# Minibinder variants against a DUF3795 domain-containing protein

The target is a DUF3795 domain-containing protein.

Target sequence: MARSRPNPGRQSLIRNSSSSPKTFSQRRFMEEEIISVCGLLCSSCDIMEATTKKEVAQRIVDWFRKEQDQEVNIEDIKCDGCRGDRTMHWSPDCWILKCCVDDRGLDYCNECADFPCQKLIDWSKESKGYAHALERLKELKRNPS

Starting binder: SDLNADFFRAALLAFAHDEPDPDGVRRRFAAMSRKQRAEAIREQVRKYGPKFRLAMYAAYRYLNQ

Predicted complex (target, then binder):
């Protein structure tokens, strides 16, 4: 009896906003992975963390001052993820975000019939982080359970 | 260290985020002098403000992860 597989790479990744103490099952699911459309691990991204932790946002502000000689507004250091409030995204015009979410109505690129598309493959060559992101989506497609 | 090289690479990736042709962006940047690259970055900061700066930080963050 064949069953349609669930959407690969689909995890309903809702960050638990409760500050309740950790239990094993809460730890596992309070630290649920939040994965971007292109496979970046948002749950370990300091820009997303900075959205709720001012000390993290301040460290990023300090980086701009020290490394780039630039003053940035701490209130701009935030990200709500690819499927959240677009005005709270570090790259709201991202070509992957627009293709995946806006044009195709998908949550992740590995749900696309063309995955992995050549543009995404070429993009993954631009940095180790983007390469790891693409590999994460491939692994989730191979191991959907 | 290679901070200046990482800075321009991060800027290149930030430029490429809203353009669907990252190879074209890379070729355009490679054709620029260092002074031209700095001016292009300044123009993007003037045009897009904090979103471009944050995209540069994100690109820098992911260069070697």
């Amino acid at each position: 009896m064949a069953r349609s597989r669930p959407n690969p790479g689909r995890q309903s990744l809702i960050r638990n906003s409760s500050s309740s103490p950790k239990t094993f099952s809460q730890r596992r699911f309070m630290e649920e992975e939040i994965i971007s459309v292109c496979g970046l691990l948002c749950s370990s991204c300091d820009i997303m963390e900075a959205t709720t932790k001012k000390e993290v946002a301040q460290r990023i502000v300090d980086w701009f001052r020290k490394e780039q000689d630039q003053e940035v507004n701490i209130e701009d250091i935030k990200c709500d993820g690819c499927r959240g409030d677009r005005t709270m995204h570090w790259s709201p015009d991202c070509w992957i975000l627009k293709c995946c979410v806006d044009d195709r109505g998908l949550d992740y690129c590995n749900e696309c019939a063309d995955f992995p598309c050549q543009k995404l493959i070429d993009w993954s060559k631009e940095s180790k982080g983007y390469a790891h992101a693409l590999e994460r989506l491939k692994e989730l497609k191979r191991n959907p359970s | 260290s290679d901070l200046n090289a990482d800075f321009f690479r991060a800027a290149l990736l930030a430029f490429a985020h809203d353009e669907p042709d990252p190879d074209g962006v890379r070729r355009r940047f490679a054709a620029m002098s260092r002074k031209q690259r700095a001016e292009a970055i300044r123009e993007q900061v003037r045009k897009y403000g904090p979103k471009f700066r944050l995209a540069m930080y994100a690109a820098y963050r992911y260069l070697n992860q």

All structures and outcomes here are computed predictions, and none has been confirmed by experiment.

## Variant 1: P20K

For this binder, P20K is predicted to be binding-neutral. The loop proline only grazes target W95 and K119, while the lysine hydrogen-bonds to K119 through its backbone. The new charged side chain finds no partner of its own, which may be why little changes. The starting binder remains the current lead.

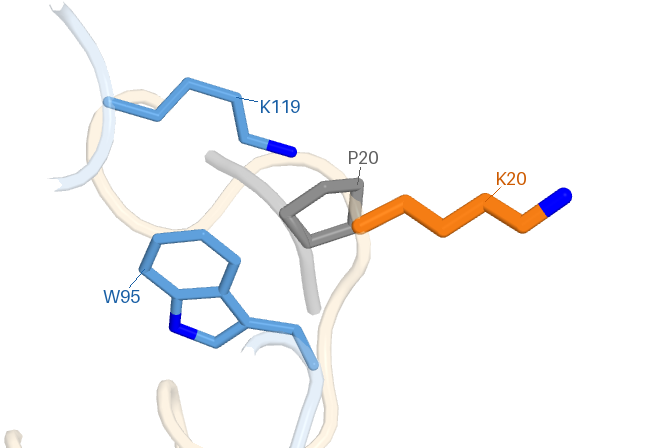
P20K beside target W95 and K119, with the old side chain in gray, the new one in orange and target residues in blue. These views use one predicted model apiece and draw its polar contacts as dashes; the text goes by what most predictions agree on, which may be fewer bonds.

## Variant 2: Y62N

Placed in the current lead, Y62N seems favorable to predicted binding. On helix 4, asparagine gives up the tyrosine's packing against target L40 and G129 but keeps the backbone hydrogen bonds to S127 and G129, suggesting that the ring is dispensable. Elsewhere, binder L13 gains contact with target W123 and binder D18 bonds to the target C94 backbone, while binder H17 stops packing against target S91. Y62N is carried forward.

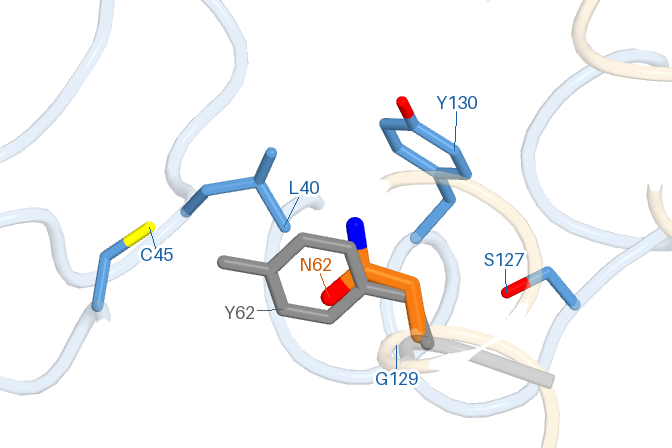
Y62N with target L40, C45, S127, G129 and Y130.

## Variant 3: P20K on the Y62N background

Relative to the current lead, predicted affinity decreases with P20K. Here proline already makes the backbone hydrogen bond to target K119, so lysine adds nothing, and the bond from binder D18 to target C94 is lost. Proline's rigid ring may help hold the loop for that bond, which the starting binder lacks. P20 stays.

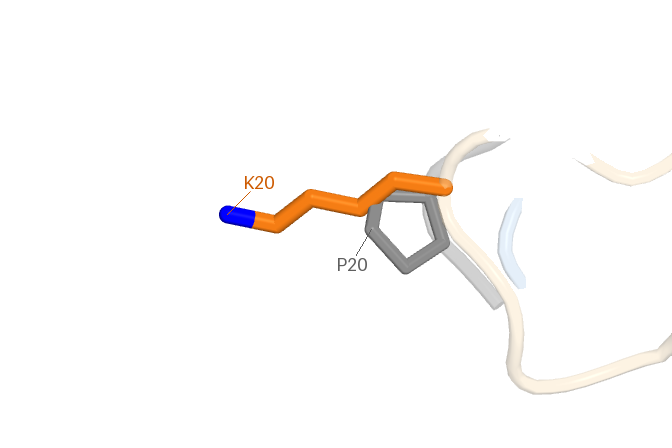
P20K, with no target residue near enough to be drawn.

## Variant 4: R53A

In the R53A variant, modelled binding is far weaker than in the current lead. The helix 4 arginine rests against target F64 and hydrogen-bonds to Q70, whereas alanine keeps only the F64 contact. The binder's loop region suffers too: H17, D18 and P22 lose interactions with target Y130, C94 and K119, respectively. Removing the long side chain may loosen the seating of the whole binder. The mutation is dropped.

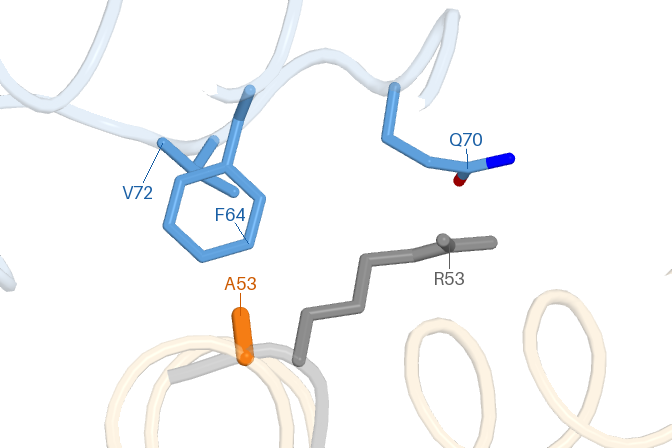
R53A with target F64, Q70 and V72.

## Variant 5: R53N

R53N appears to compromise predicted binding. Like arginine, asparagine touches target F64 and hydrogen-bonds to Q70, and it also packs against Q70. The contacts do not explain the decline, though they suggest that a bond to Q70 is not sufficient by itself. The current lead is unchanged.

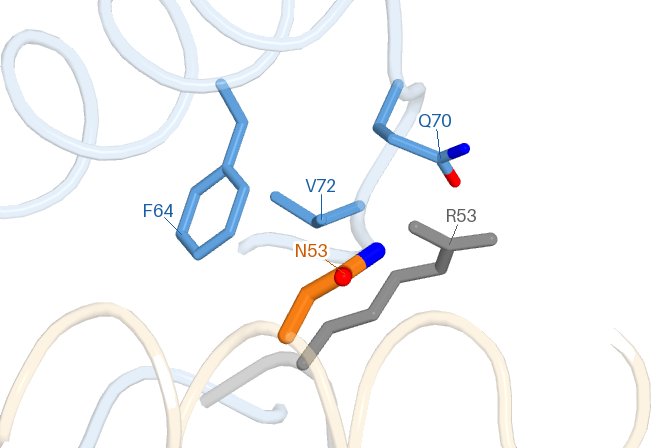
R53N with target F64, Q70 and V72.

## Variant 6: A10L

For this binder, A10L is expected to help binding. The helix 1 alanine has no lasting target contact, but leucine reaches target E126, and the binder shifts position. Binder N4 gains a hydrogen bond to target Q68, binder F7 meets target W63, and binder R9 forms a salt bridge with E126. In exchange, binder A16 leaves target W123, and binder H17 loses target W90 and S91. The benefit may come from this reseating as much as from the larger nonpolar side chain. A10L joins Y62N in the current lead.

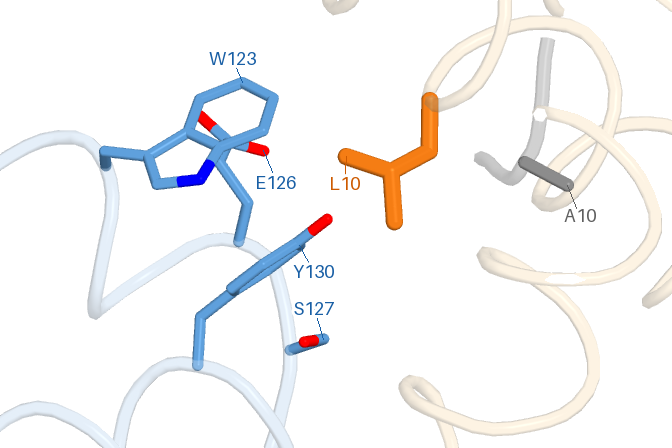
A10L with target W123, E126, S127 and Y130.

## Variant 7: L10Y

Introduced into the current lead, L10Y seems unfavorable to modelled binding. Tyrosine keeps the contact with target E126, adds packing against S127 and Y130, and hydrogen-bonds to Y130. These extra contacts do not account for the loss; perhaps a rigid, polar-tipped ring fits the space less comfortably than leucine. L10 stays.

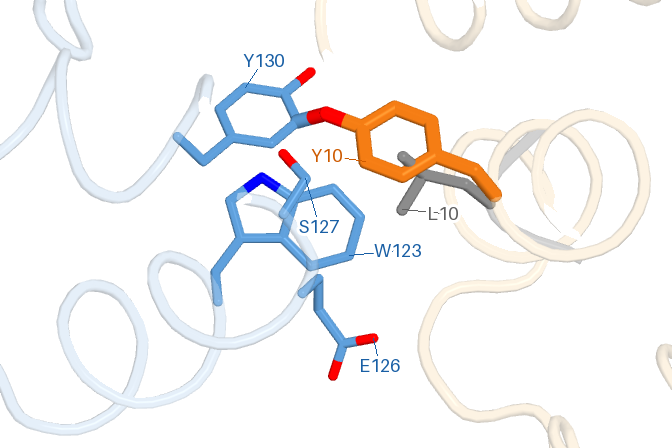
L10Y with target W123, E126, S127 and Y130.

## Variant 8: R53V

Computed affinity falls below that of the current lead following R53V. In the shifted binder, arginine lies against target F64, Q70 and V72. Valine retains F64 and V72 but seems too short to reach Q70. New contacts from binder M56 to target F64 and from binder Q65 to target G129 do not compensate, and valine is set aside.

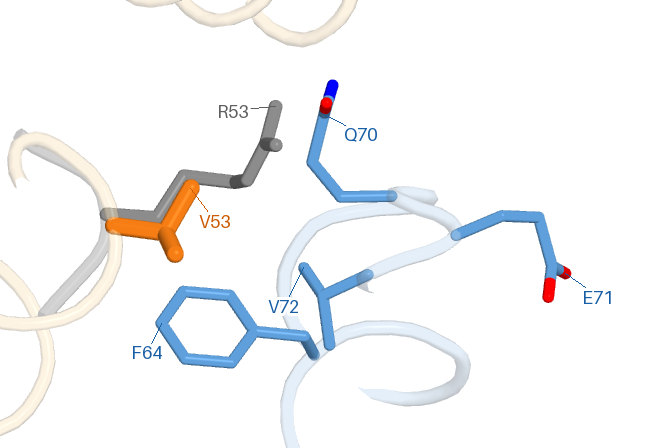
R53V with target F64, Q70, E71 and V72.

## Variant 9: R53Y

The R53Y variant is predicted to hold the target more strongly than the current lead does. Tyrosine preserves arginine's packing against target F64, Q70 and V72 and adds a hydrogen bond to Q70. An aromatic ring with a hydroxyl plausibly suits this partly nonpolar, partly polar patch. Binder M56 also meets target F64, and binder Q65 meets target K128 and G129. R53Y is carried forward with A10L and Y62N.

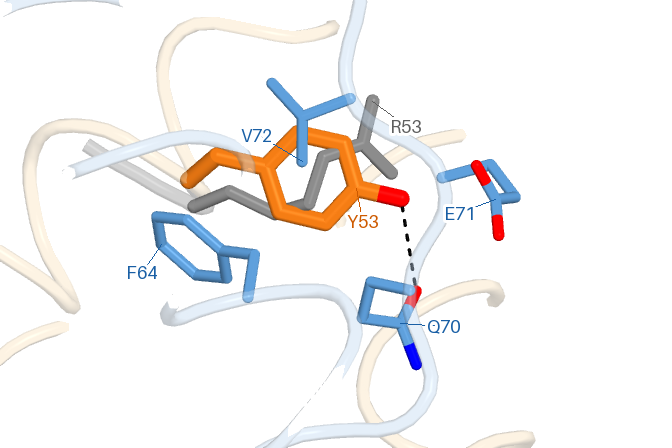
R53Y with target F64, Q70, E71 and V72.

## Variant 10: H17Q

In the prediction, H17Q appears to be neutral. The loop histidine leans on target W95, and glutamine does the same while adding a hydrogen bond to it. That bond may do little more than replace one with water. The current lead keeps H17.

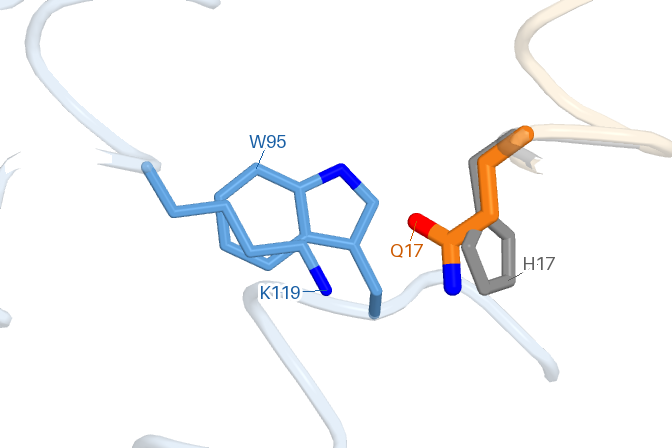
H17Q with target W95 and K119.

## Variant 11: R61K

For this binder, R61K leaves predicted binding about the same. The helix 4 arginine hydrogen-bonds to the target S44 backbone, packs against C45 and D46, and forms a salt bridge with D46. Lysine merely brushes D46, while binder L54 gains contact with target I47. Either that packing offsets the loss, or the polar network is worth less than it looks. R61 is retained.

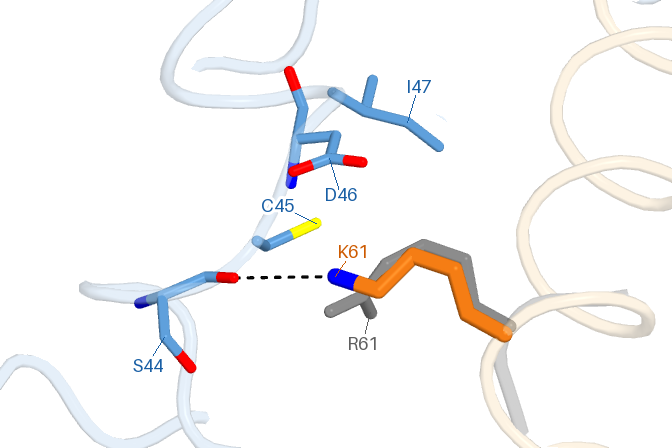
R61K with target S44, C45, D46 and I47.

## Variant 12: Y53I

In the current lead, Y53I seems to work against predicted binding. Isoleucine still touches target F64, Q70 and V72, but its side chain cannot hydrogen-bond to Q70. Binder R61 also loses its bond to the target S44 backbone, although binder K51 gains contact with target W90. Aliphatic packing alone apparently cannot replace the tyrosine, which stays.

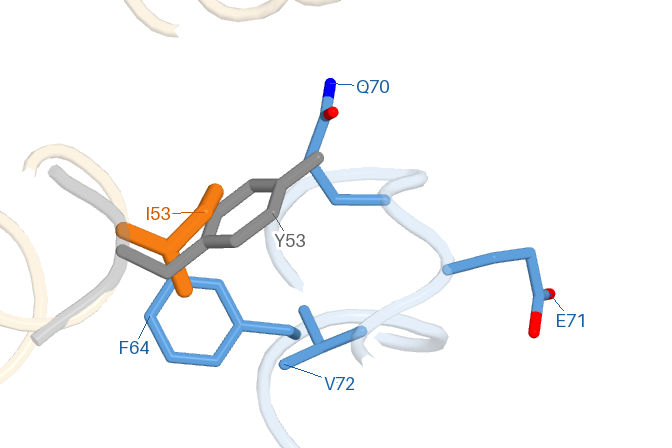
Y53I with target F64, Q70, E71 and V72.

## Variant 13: F7G

With the current lead as reference, modelled affinity is maintained after F7G. The helix 1 phenylalanine sits against target W63, whereas glycine makes no persistent contact. Binder I41 meanwhile picks up target Q68. Since even glycine, usually a poor helix former, is tolerated, the ring probably brings little net benefit. The mutation is not adopted.

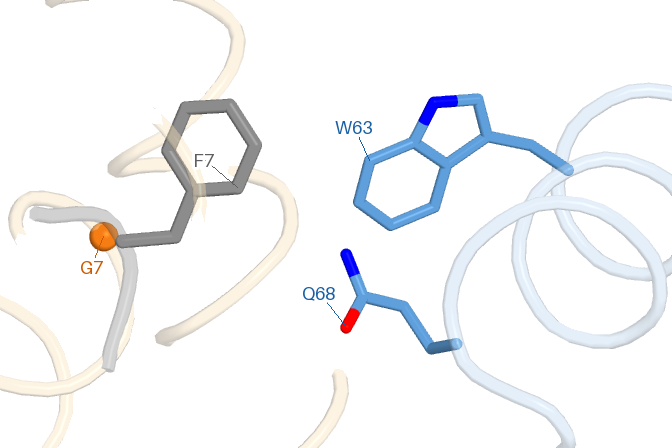
F7G with target W63 and Q68.

## Variant 14: Y60L

In the Y60L variant, computed binding is about as strong as in the current lead. Both side chains pack against target W63 from helix 4, and binder L10 gains contact with target Y130. Nonpolar bulk seems sufficient here, without a ring or hydroxyl. Y60 remains.

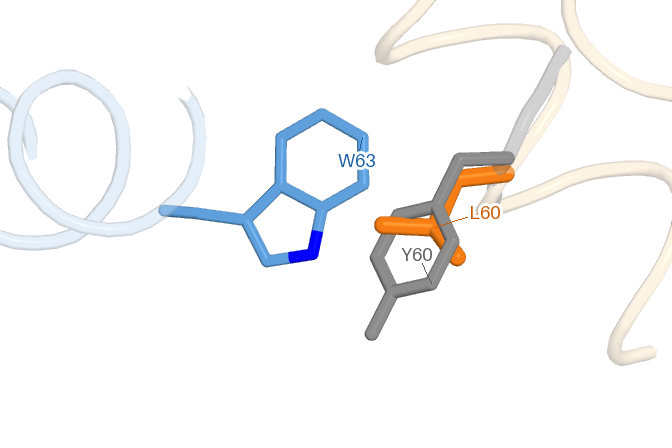
Y60L with target W63.

## Variant 15: Y53L

Y53L appears to weaken binding in the model. Leucine packs against target F64 and Q70 but loses V72 and the hydrogen bond to Q70. Binder K51 also loses its bond to the target T87 backbone, and binder M56 parts from F64. As with isoleucine, a purely nonpolar side chain seems to satisfy only part of this patch. Y53 is kept.

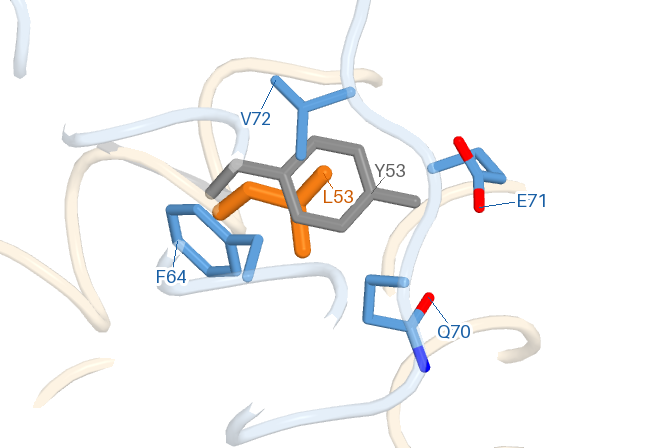
Y53L with target F64, Q70, E71 and V72.

## Variant 16: R9M

For this binder, R9M is predicted to hinder binding. The helix 1 arginine forms a salt bridge with target E126, which the uncharged methionine hardly touches. Binder L10 also loses contact with target W123. Methionine is long and flexible too, so the missing positive charge is the likeliest cause. R9 stays.

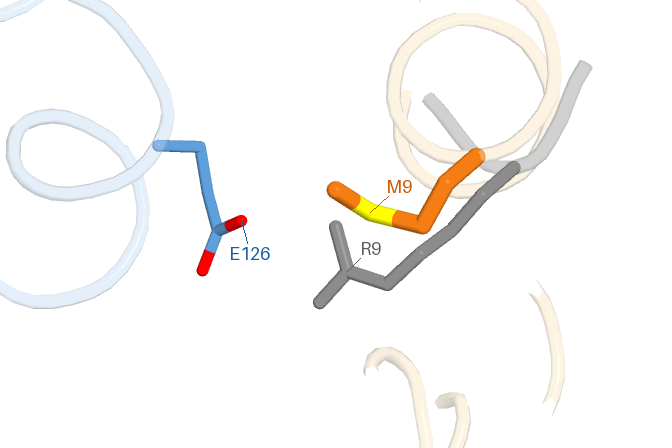
R9M with target E126.

## Variant 17: F7I

Added to the current lead, F7I seems favorable to predicted binding. Isoleucine packs against target W63 as phenylalanine does, and binder L10 gains contact with target Y130. That gain also occurs in the neutral Y60L variant, so it is unlikely to be the whole explanation. A compact branched side chain may fit W63 better than a ring while supplying the contact glycine lacks. F7I is carried forward.

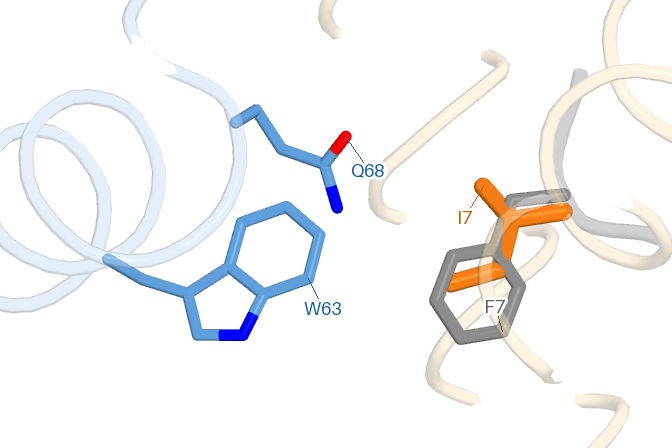
F7I with target W63 and Q68.

## Final design: F7I, A10L, R53Y and Y62N

The best design combines these four mutations. Its predicted binding is far better than that of the starting binder, and its interface is modelled with confidence.

Final binder: SDLNADIFRLALLAFAHDEPDPDGVRRRFAAMSRKQRAEAIREQVRKYGPKFYLAMYAAYRNLNQ

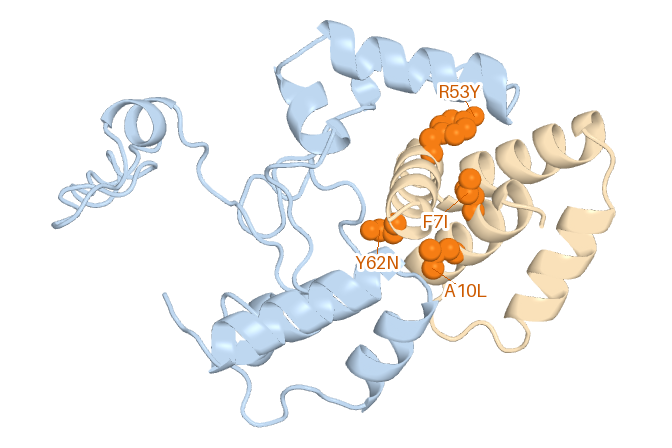
The final complex, with the target in pale blue, the binder in pale orange and side chains that differ from the start as orange spheres.

## What this target wants from a binder

The predictions favor tyrosine at binder position 53, where it covers target F64 and V72 and hydrogen-bonds to Q70. On the same helix, binder L54, A55 and A58 pack against target W90, and binder Y57 bonds to target D46 amid I47, I60, W63 and F64, although no variant tests those positions. At binder position 62, asparagine is preferred to tyrosine and preserves the backbone bond with target G129.

On helix 1, the predictions favor medium-sized aliphatic side chains and a positive charge: isoleucine at 7 against target W63, leucine at 10 against target E126 and Y130, and arginine at 9 paired with E126. Binder positions 17, 60 and 61 are more permissive, accepting glutamine, leucine and lysine, respectively.

The modelled outcomes argue against short or purely aliphatic residues at binder position 53, especially alanine. They also disfavor tyrosine at 10, methionine at 9 and, with Y62N present, lysine in place of P20. Extra contacts alone are a poor guide, since added hydrogen bonds at positions 10 and 17 bring no predicted gain.